# A minibinder against an isochorismatase family protein from Filifactor alocis

The target was an isochorismatase family protein from the bacterium Filifactor alocis, and the sequence used may represent one domain of it.

Target sequence: MKNRIQDAIFLGIDFQERLMQAVYESEKIIKNEMILRELAKYYDVPIMFTEQYPKGLGSTVEVLRQYQTEENTFSKVVFSAYSDIQERVEELHRRTIILSGSETHICVYQTVKDLLKHGYSVMIVSDAVSSRTLENKEIALQQMEKLGATIVSTEMLVFEFLETATSPYFKHFSKLIK

Starting minibinder, 71 residues: MTLREELDALTDEAERLTREVGDPEVDKEFSDFRSGLQYAYLIAGPDHEGVLRNFIGAARELLEFIREVAS

Structure prediction before any mutation:
């Protein structure tokens, strides 16, 4: 297997209007999520979204809706997304889940615990997750790493997909990360 | 009537009808609504106008559903 990221699913947790109004550095994580979704698109990697009770907390923020379909978007009322996405994740036969979203210490954290328990490799994009406070985000990242998740940045993933500056997509992604 | 007072009234009515109907699907829908509202209050606060308007809409849809099951 030349690139383990190609054996992955991108999972965005609760990038909803009301949550993005409350979390630390929401504009930054939304920008980074858009970059991750471009990676998924260019390298044909499956995309999934979750939404916590969207009737009340709102839809996924507008700039991300271009990447959503009815089939890749899952509503939930419990904090862990695992039970709501389990069937689709199993159908995709991928070993690695790349997580982004909010809140890092609630829905992201509980989903990571469930995914690790069920044998998935989990990567957490540290600059595409957030919480209402920096303290809760940092504590949650520490705990998830101790549980066996891999902590990465958006740019680390961009360059892992590109592999070389002569990639046909290098100019596109260089503009997005600058 | 404030948005909060309107939502409280709709929620109280939905709770009352849910207990009267006793249907498992109605019970689940009301439970989901209440859980979502409690979490939204934690995130945005109980006076956030956008949250209140969203949940007023959700409460009205819920009441329509409950009344349909009861008929």
């Amino acid at each position: 297997m030349k690139n383990r990221i190609q054996d992955a699913i991108f999972l965005g947790i609760d990038f909803q209007e009301r949550l993005m109004q409350a979390v630390y550095e929401s504009e930054k994580i939304i920008k980074n999520e858009m970059i991750l979704r471009e990676l998924a698109k260019y390298y044909d990697v499956p995309i999934m979204f979750t939404e916590q009770y969207p009737k009340g907390l709102g839809s996924t923020v507008e700039v991300l809706r271009q990447y959503q379909t009815e089939e890749n978007t899952f509503s939930k009322v419990v904090f862990s997304a695992y039970s709501d996405i389990q069937e689709r994740v199993e159908e995709l036969h991928r070993r690695t889940i790349i997580l982004s979203g909010s809140e890092t210490h609630i829905c992201v954290y509980q989903t990571v615990k469930d995914l690790l328990k069920h044998g998935y490799s989990v990567m957490i994009v540290s600059d595409a997750v957030s919480s209402r406070t920096l303290e809760n985000k940092e504590i949650a990242l520490q705990q998830m790493e101790k549980l066996g998740a891999t902590i990465v940045s958006t740019e680390m993933l961009v360059f892992e997909f590109l592999e070389t500056a002569t990639s046909p997509y290098f100019k596109h992604f260089s503009k997005l990360i600058k | 009537m404030t948005l909060r007072e309107e939502l409280d009234a709709l929620t109280d009515e939905a709770e009352r009808l849910t207990r009267e109907v006793g249907d498992p699907e109605v019970d689940k829908e009301f439970s989901d609504f209440r859980s979502g509202l409690q979490y939204a209050y934690l995130i945005a606060g109980p006076d956030h106008e956008g949250v209140l308007r969203n949940f007023i809409g959700a409460a009205r849809e819920l009441l329509e559903f409950i009344r349909e099951v009861a008929s």

The site on the target combined helical residues (R18, L19, A22, K55, G56, L57 and C107), the strand residue Q52, and loop residues (Y53, G58, V77, F79, E103, I106 and R132). It offered a mixture of nonpolar surface, charged side chains and accessible backbone, which the binder faced mainly with its second and third helices.

All structures and binding outcomes described here were predicted by computation, and none was measured. Each mutant was made from the best design up to that point, called the template, and was compared with it.

## 1. L42I

L42I, in the binder's second helix, left predicted binding essentially unchanged. Leucine had only grazed target R132, and with isoleucine a backbone hydrogen bond to that residue appeared. The exchange between similarly sized nonpolar side chains brought no evident advantage, and the template kept leucine.

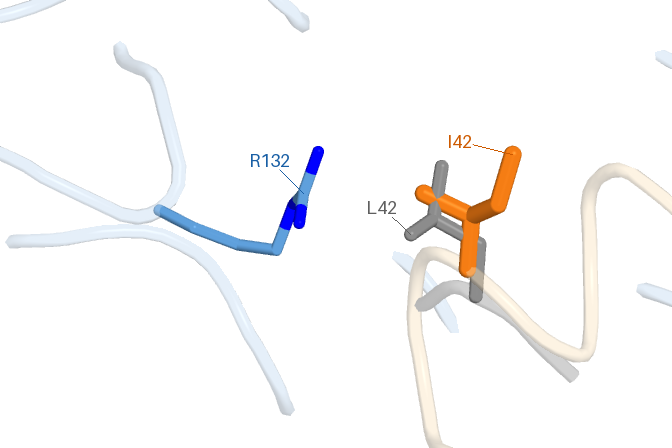
L42I beside target R132, with the old side chain in gray, the new one in orange and the target in blue. Only one of the repeated predictions is pictured each time, with dashes for its possible hydrogen bonds; only those that persist from model to model count as bonds in the text.

## 2. H48D

With H48D, in the loop between the binder's second and third helices, predicted binding improved. Histidine had rested against target R18 and hydrogen-bonded to target Q21. Aspartate traded these contacts for a salt bridge with R18, suggesting that a negative partner suited the arginine better than a largely neutral ring. This mutant became the template.

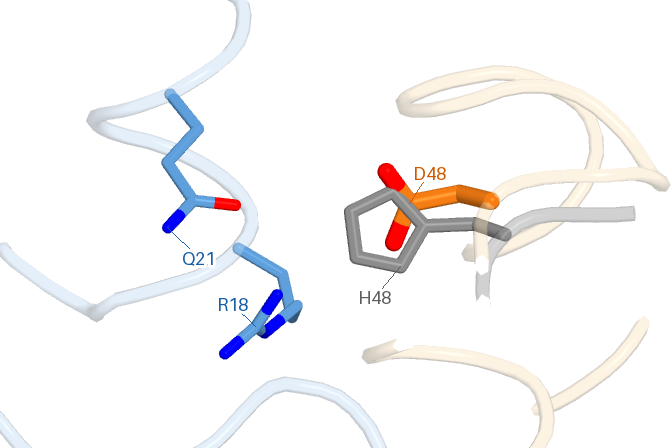
H48D with target R18 and Q21.

## 3. I43Y

The second-helix substitution I43Y reduced predicted binding. Isoleucine had lain against target L19 and R132. Tyrosine kept both, reached target A22 and E103, and hydrogen-bonded to E103. The added contacts did not explain the loss, although fitting a large ring and shielding a carboxylate from water may have carried a cost. Isoleucine stayed.

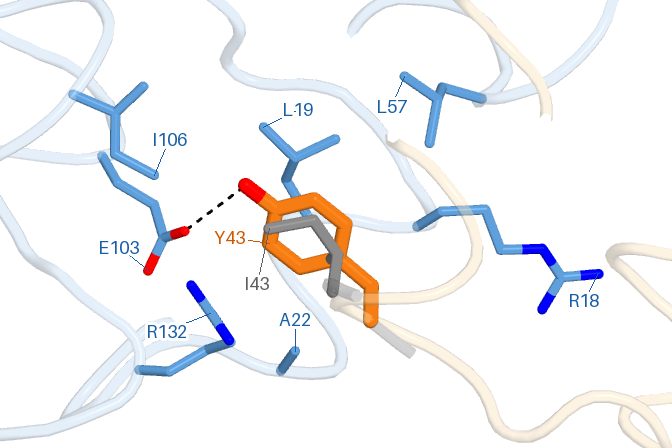
I43Y among target L19, A22, E103 and R132.

## 4. N54H

N54H, in the third helix, greatly reduced predicted binding and was discarded. Asparagine had sat against target G56 and hydrogen-bonded to its backbone, and histidine did the same, so the contacts left the result unexplained. Because glycine allows a very close approach to the main chain, the fit may have been sensitive to the partner's exact shape.

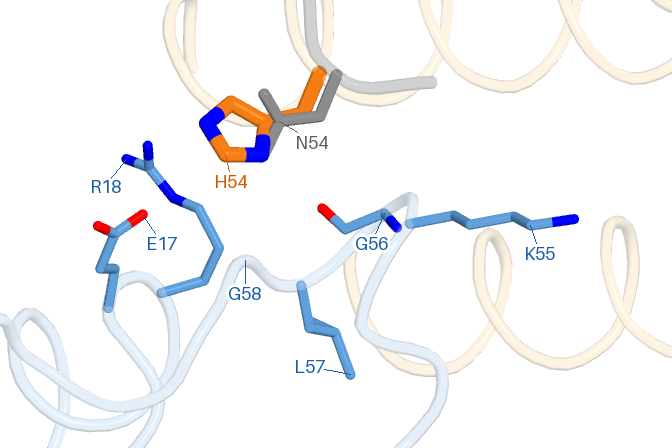
N54H beside target K55, G56, L57 and G58.

## 5. Y39T

When Y39T was introduced into the second helix, predicted binding was sharply reduced. Tyrosine had nestled against target Q52, L57 and F79, whereas the much shorter threonine scarcely reached them. This patch appeared to need the reach and broad face of the ring, and the template retained it.

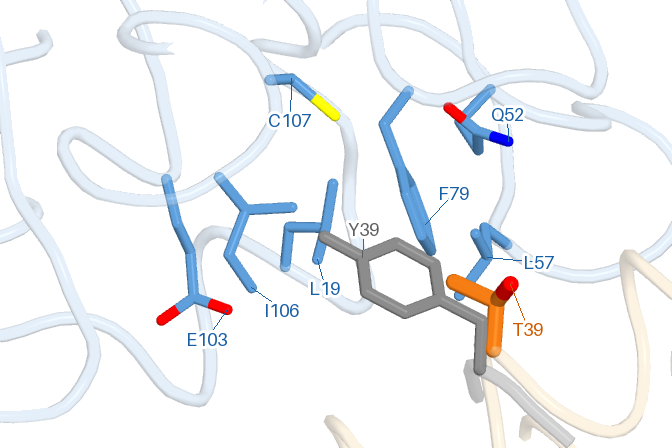
Y39T with target Q52, L57, F79 and their neighbors.

## 6. A40I+G50Y+F55K

The combination A40I+G50Y+F55K reduced predicted binding by a wide margin. In the template, second-helix A40 touched target L57, while on the third helix G50 skimmed target R18 and F55 covered target Y53 and G56. The mutant could not be placed reliably on the target, so its contacts were unknown. Added bulk or the new charge could have been responsible, and none of the substitutions was kept.

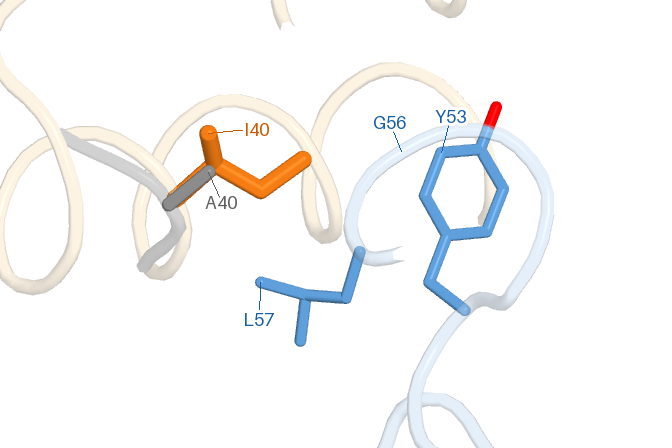
The A40I substitution with target Y53, G56 and L57.

## 7. Y39E

Y39E left predicted binding much reduced. Glutamate still touched target Q52 and F79 and gained a hydrogen bond to Q52, but both it and binder A40 lost contact with target L57. Its carboxylate also lay near target D14. Charge repulsion probably compounded the loss of aromatic packing that this mutant shared with Y39T. Tyrosine remained.

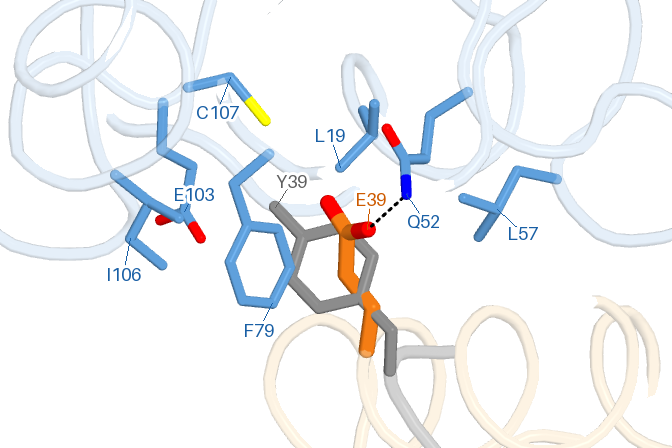
Y39E near target Q52, L57 and F79.

## 8. A40I

On its own, A40I strongly reduced predicted binding and was rejected. Isoleucine met target L57 just as alanine had, so no lost contact accounted for the effect. A bulky, beta-branched side chain may have crowded a space suited to a methyl group. This substitution could therefore have contributed to the loss in mutant 6.

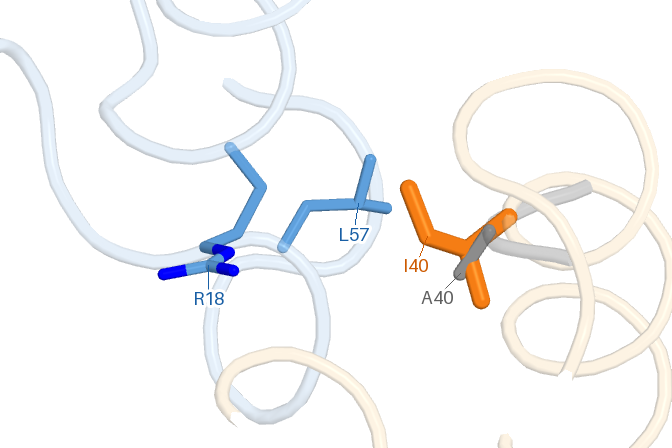
A40I with target R18 and L57.

## 9. A40M+I43D+F55S

For A40M+I43D+F55S, predicted binding was severely reduced, and the template stood. The original residues had made contact with target L57 (from A40), L19 and R132 (from I43), and Y53 and G56 (from F55). No dependable bound arrangement emerged for the mutant. It enlarged a small residue while making two hydrophobic ones polar, and these effects could not be separated.

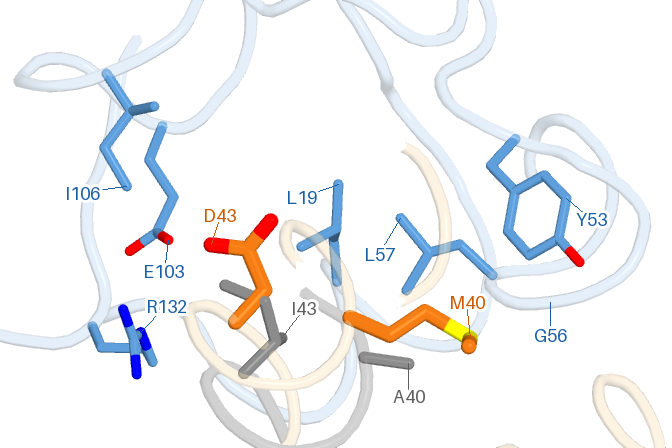
I43D and A40M with target L19, L57, R132 and nearby residues.

## 10. F33M

After F33M, in the second helix, predicted binding was about the same. Methionine leaned on target Y53 as phenylalanine had, which suggested that a flexible nonpolar chain could stand in for the ring here. With nothing gained, the template kept phenylalanine.

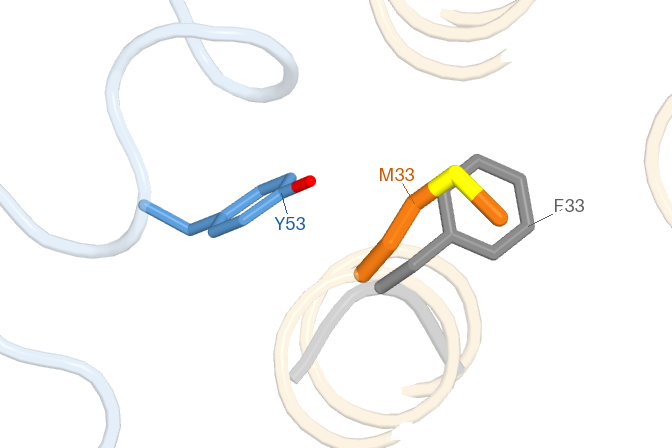
F33M beside target Y53.

## 11. F55E

F55E greatly reduced predicted binding. Phenylalanine had spread over target Y53 and G56, and with glutamate in its place the binder had no well-defined position on the target. A strongly hydrated carboxylate was probably a poor match for an aromatic ring and an exposed glycine. Removal of F55 may likewise have contributed in mutants 6 and 9. The substitution was dropped.

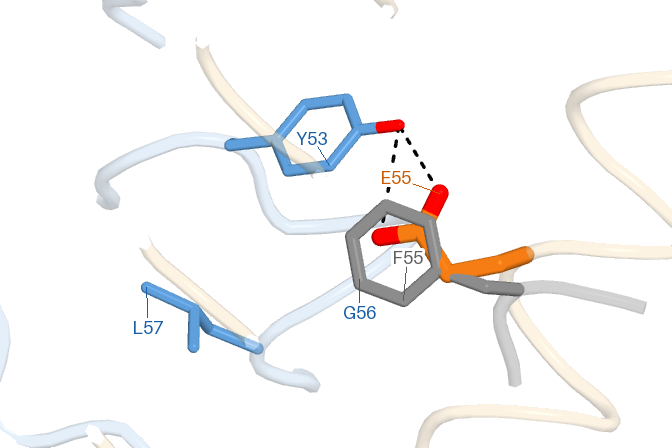
F55E with target Y53, G56 and L57.

## 12. N54D

With N54D, predicted binding was reduced. Aspartate gave up the contact and backbone hydrogen bond with target G56 and formed a salt bridge with target R18. Elsewhere, binder E29 paired with target K55, binder D32 met target Y53, and binder G50 made a backbone hydrogen bond to R18, while binder A40 and I43 parted from target L57 and R132, respectively.

Unlike asparagine, a charged aspartate side chain cannot donate a hydrogen bond, and the rearranged interface apparently failed to compensate. Asparagine was retained.

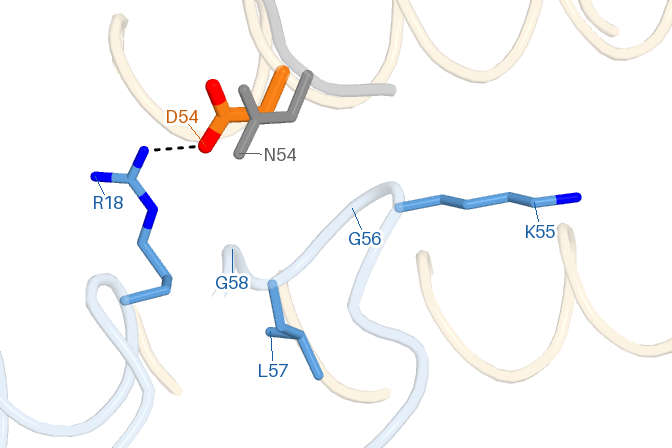
N54D with target R18 and the segment from K55 to G58.

## 13. V51T

V51T, in the third helix, improved predicted binding. Valine had pressed against target R18, whereas threonine only brushed target R18 and Q21, so the contacts offered no clear reason for the gain. Threonine resembles valine in shape, and its hydroxyl may have been more comfortable in these polar surroundings. The new template carried H48D+V51T.

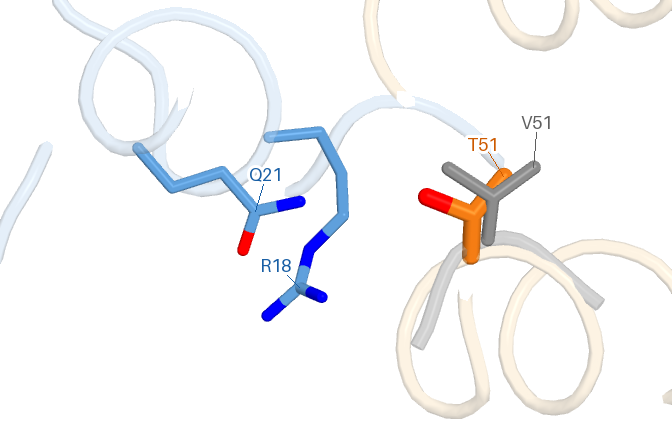
V51T near target R18 and Q21.

## 14. D32E+S35A+N54D

Together, D32E+S35A+N54D reduced predicted binding steeply. On the second helix, E32 preserved aspartate's contact with target V77, while A35 lost serine's faint one. Binder D54 still touched target G56 but exchanged the backbone hydrogen bond for a salt bridge with target R18.

Binder E29 gained a salt bridge to target K55 as binder E61 lost its own, and binder A40 left target L57. Binder G50 gained a backbone hydrogen bond to R18, but the bridge from binder D48 disappeared. D54 may have competed with D48 for the arginine, although the size of the loss could not be assigned to one substitution. None was adopted.

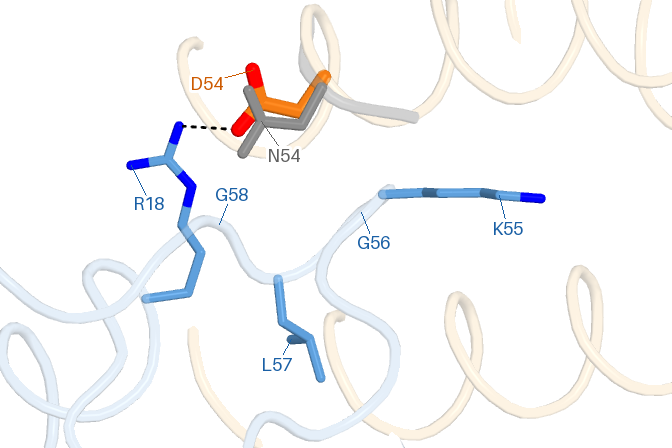
The N54D substitution beside target R18, K55 and G56.

## 15. D32E+L42F+T51V

The mutant D32E+L42F+T51V showed reduced predicted binding and was set aside. Binder positions 32 and 42 stayed against target V77 and R132, respectively, and valine restored the closer contact of position 51 with target R18. Undoing the favorable V51T was a plausible cause, but effects of the other substitutions could not be excluded.

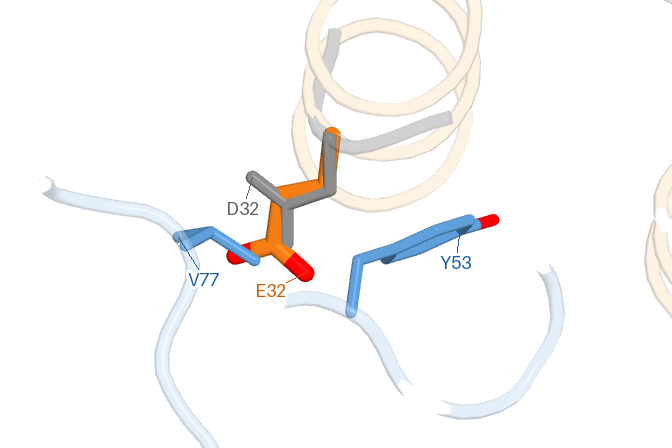
The D32E substitution with target Y53 and V77.

## 16. D32E+G36S+A44L

With D32E+G36S+A44L, all in the second helix, predicted binding improved. E32 maintained the contact with target V77. S36 settled against target Y53, which glycine had hardly reached, and L44 lay against target R18, whereas alanine had only grazed target Q21. Meanwhile, binder Y39, A40 and I43 lost their respective contacts with target Q52, L57 and L19.

Filling space beside Y53 and R18 may have outweighed these losses, and replacing glycine may have steadied the helix. No substitution could be credited individually, and all three entered the template.

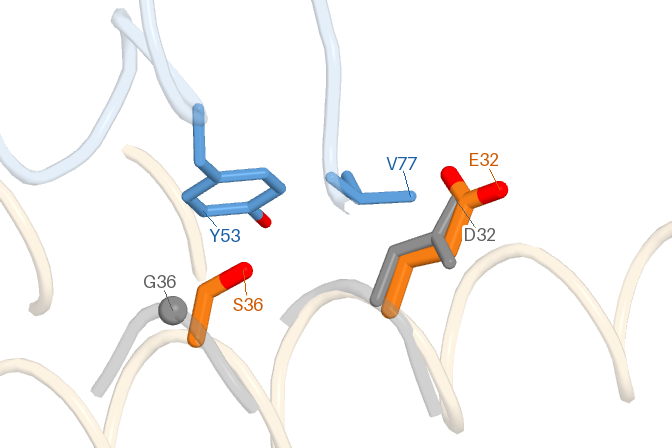
D32E and G36S with target Y53 and V77.

## 17. G50Y

G50Y reduced predicted binding. Glycine had made only glancing contact with target R18, while tyrosine lay against it and hydrogen-bonded to target E17. Binder Y39 also regained target Q52, and binder D48 added close contact with R18. These gains did not explain the outcome, though the ring may have been costly to accommodate among charged residues. Glycine stayed.

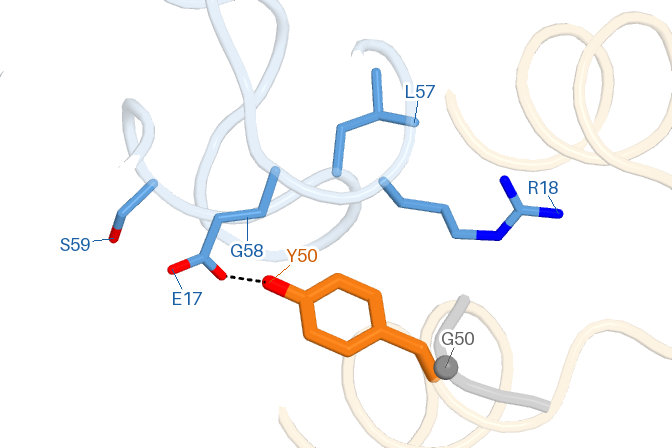
G50Y near target E17, R18 and neighboring residues.

## 18. F55L

Following F55L, predicted binding was greatly reduced, and the template kept phenylalanine. Leucine preserved the contact with target G56 but no longer reached target Y53. Taken with F55E, this suggested that nonpolar character alone was insufficient and that the ring's size and flat face mattered.

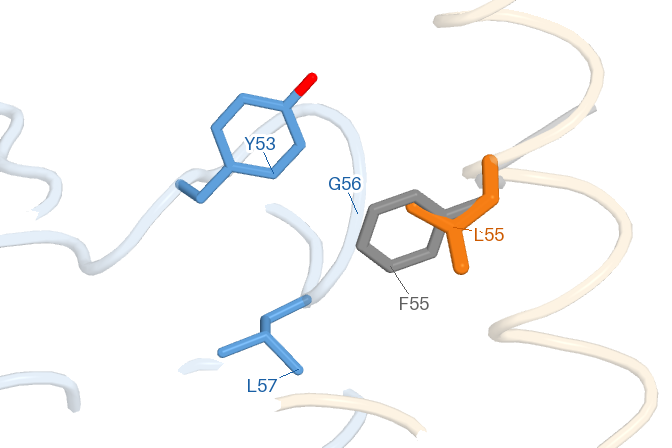
F55L beside target Y53, G56 and L57.

## The final design and what the target favored

The best design was mutant 16, which carried D32E+G36S+A44L+H48D+V51T relative to the start. Its predicted binding was greatly improved over that of the starting design, and its interface was modelled with confidence.

Final sequence: MTLREELDALTDEAERLTREVGDPEVDKEFSEFRSSLQYAYLILGPDDEGTLRNFIGAARELLEFIREVAS

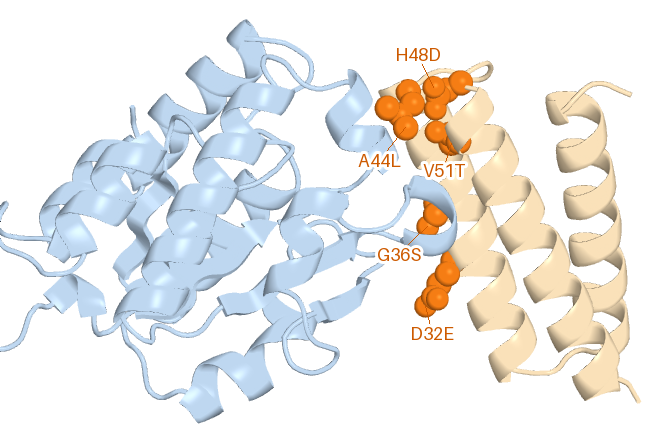
The whole final complex, with the target in pale blue, the binder in pale orange and the side chains that differ from the start as orange spheres.

The predictions favored an interface built on binder Y39, F55 and N54: an aromatic ring against target L57 and F79, another over target Y53 and G56, and a compact neutral amide hydrogen-bonded to the G56 backbone. Nearby, they preferred a small alanine at binder position 40 and isoleucine over tyrosine at 43, beside target R132. Positions 33 and 42 each tolerated a similar nonpolar residue.

Around target R18, the favored binder had aspartate at 48 for a salt bridge and a small polar threonine at 51. Binder E32, S36 and L44 were favored as a group, meeting target V77, Y53 and R18, respectively. Binder A58 touched target K55 and binder E61 formed a salt bridge with it, although neither position was varied.

The predictions argued against shortening or charging the aromatic residues at binder positions 39 and 55, adding bulk at 40, 43 or 50, and placing histidine or aspartate at 54. Extra hydrogen bonds and salt bridges were no guarantee of improved predicted binding, particularly when they came at the expense of aromatic packing or the bond to the target's backbone.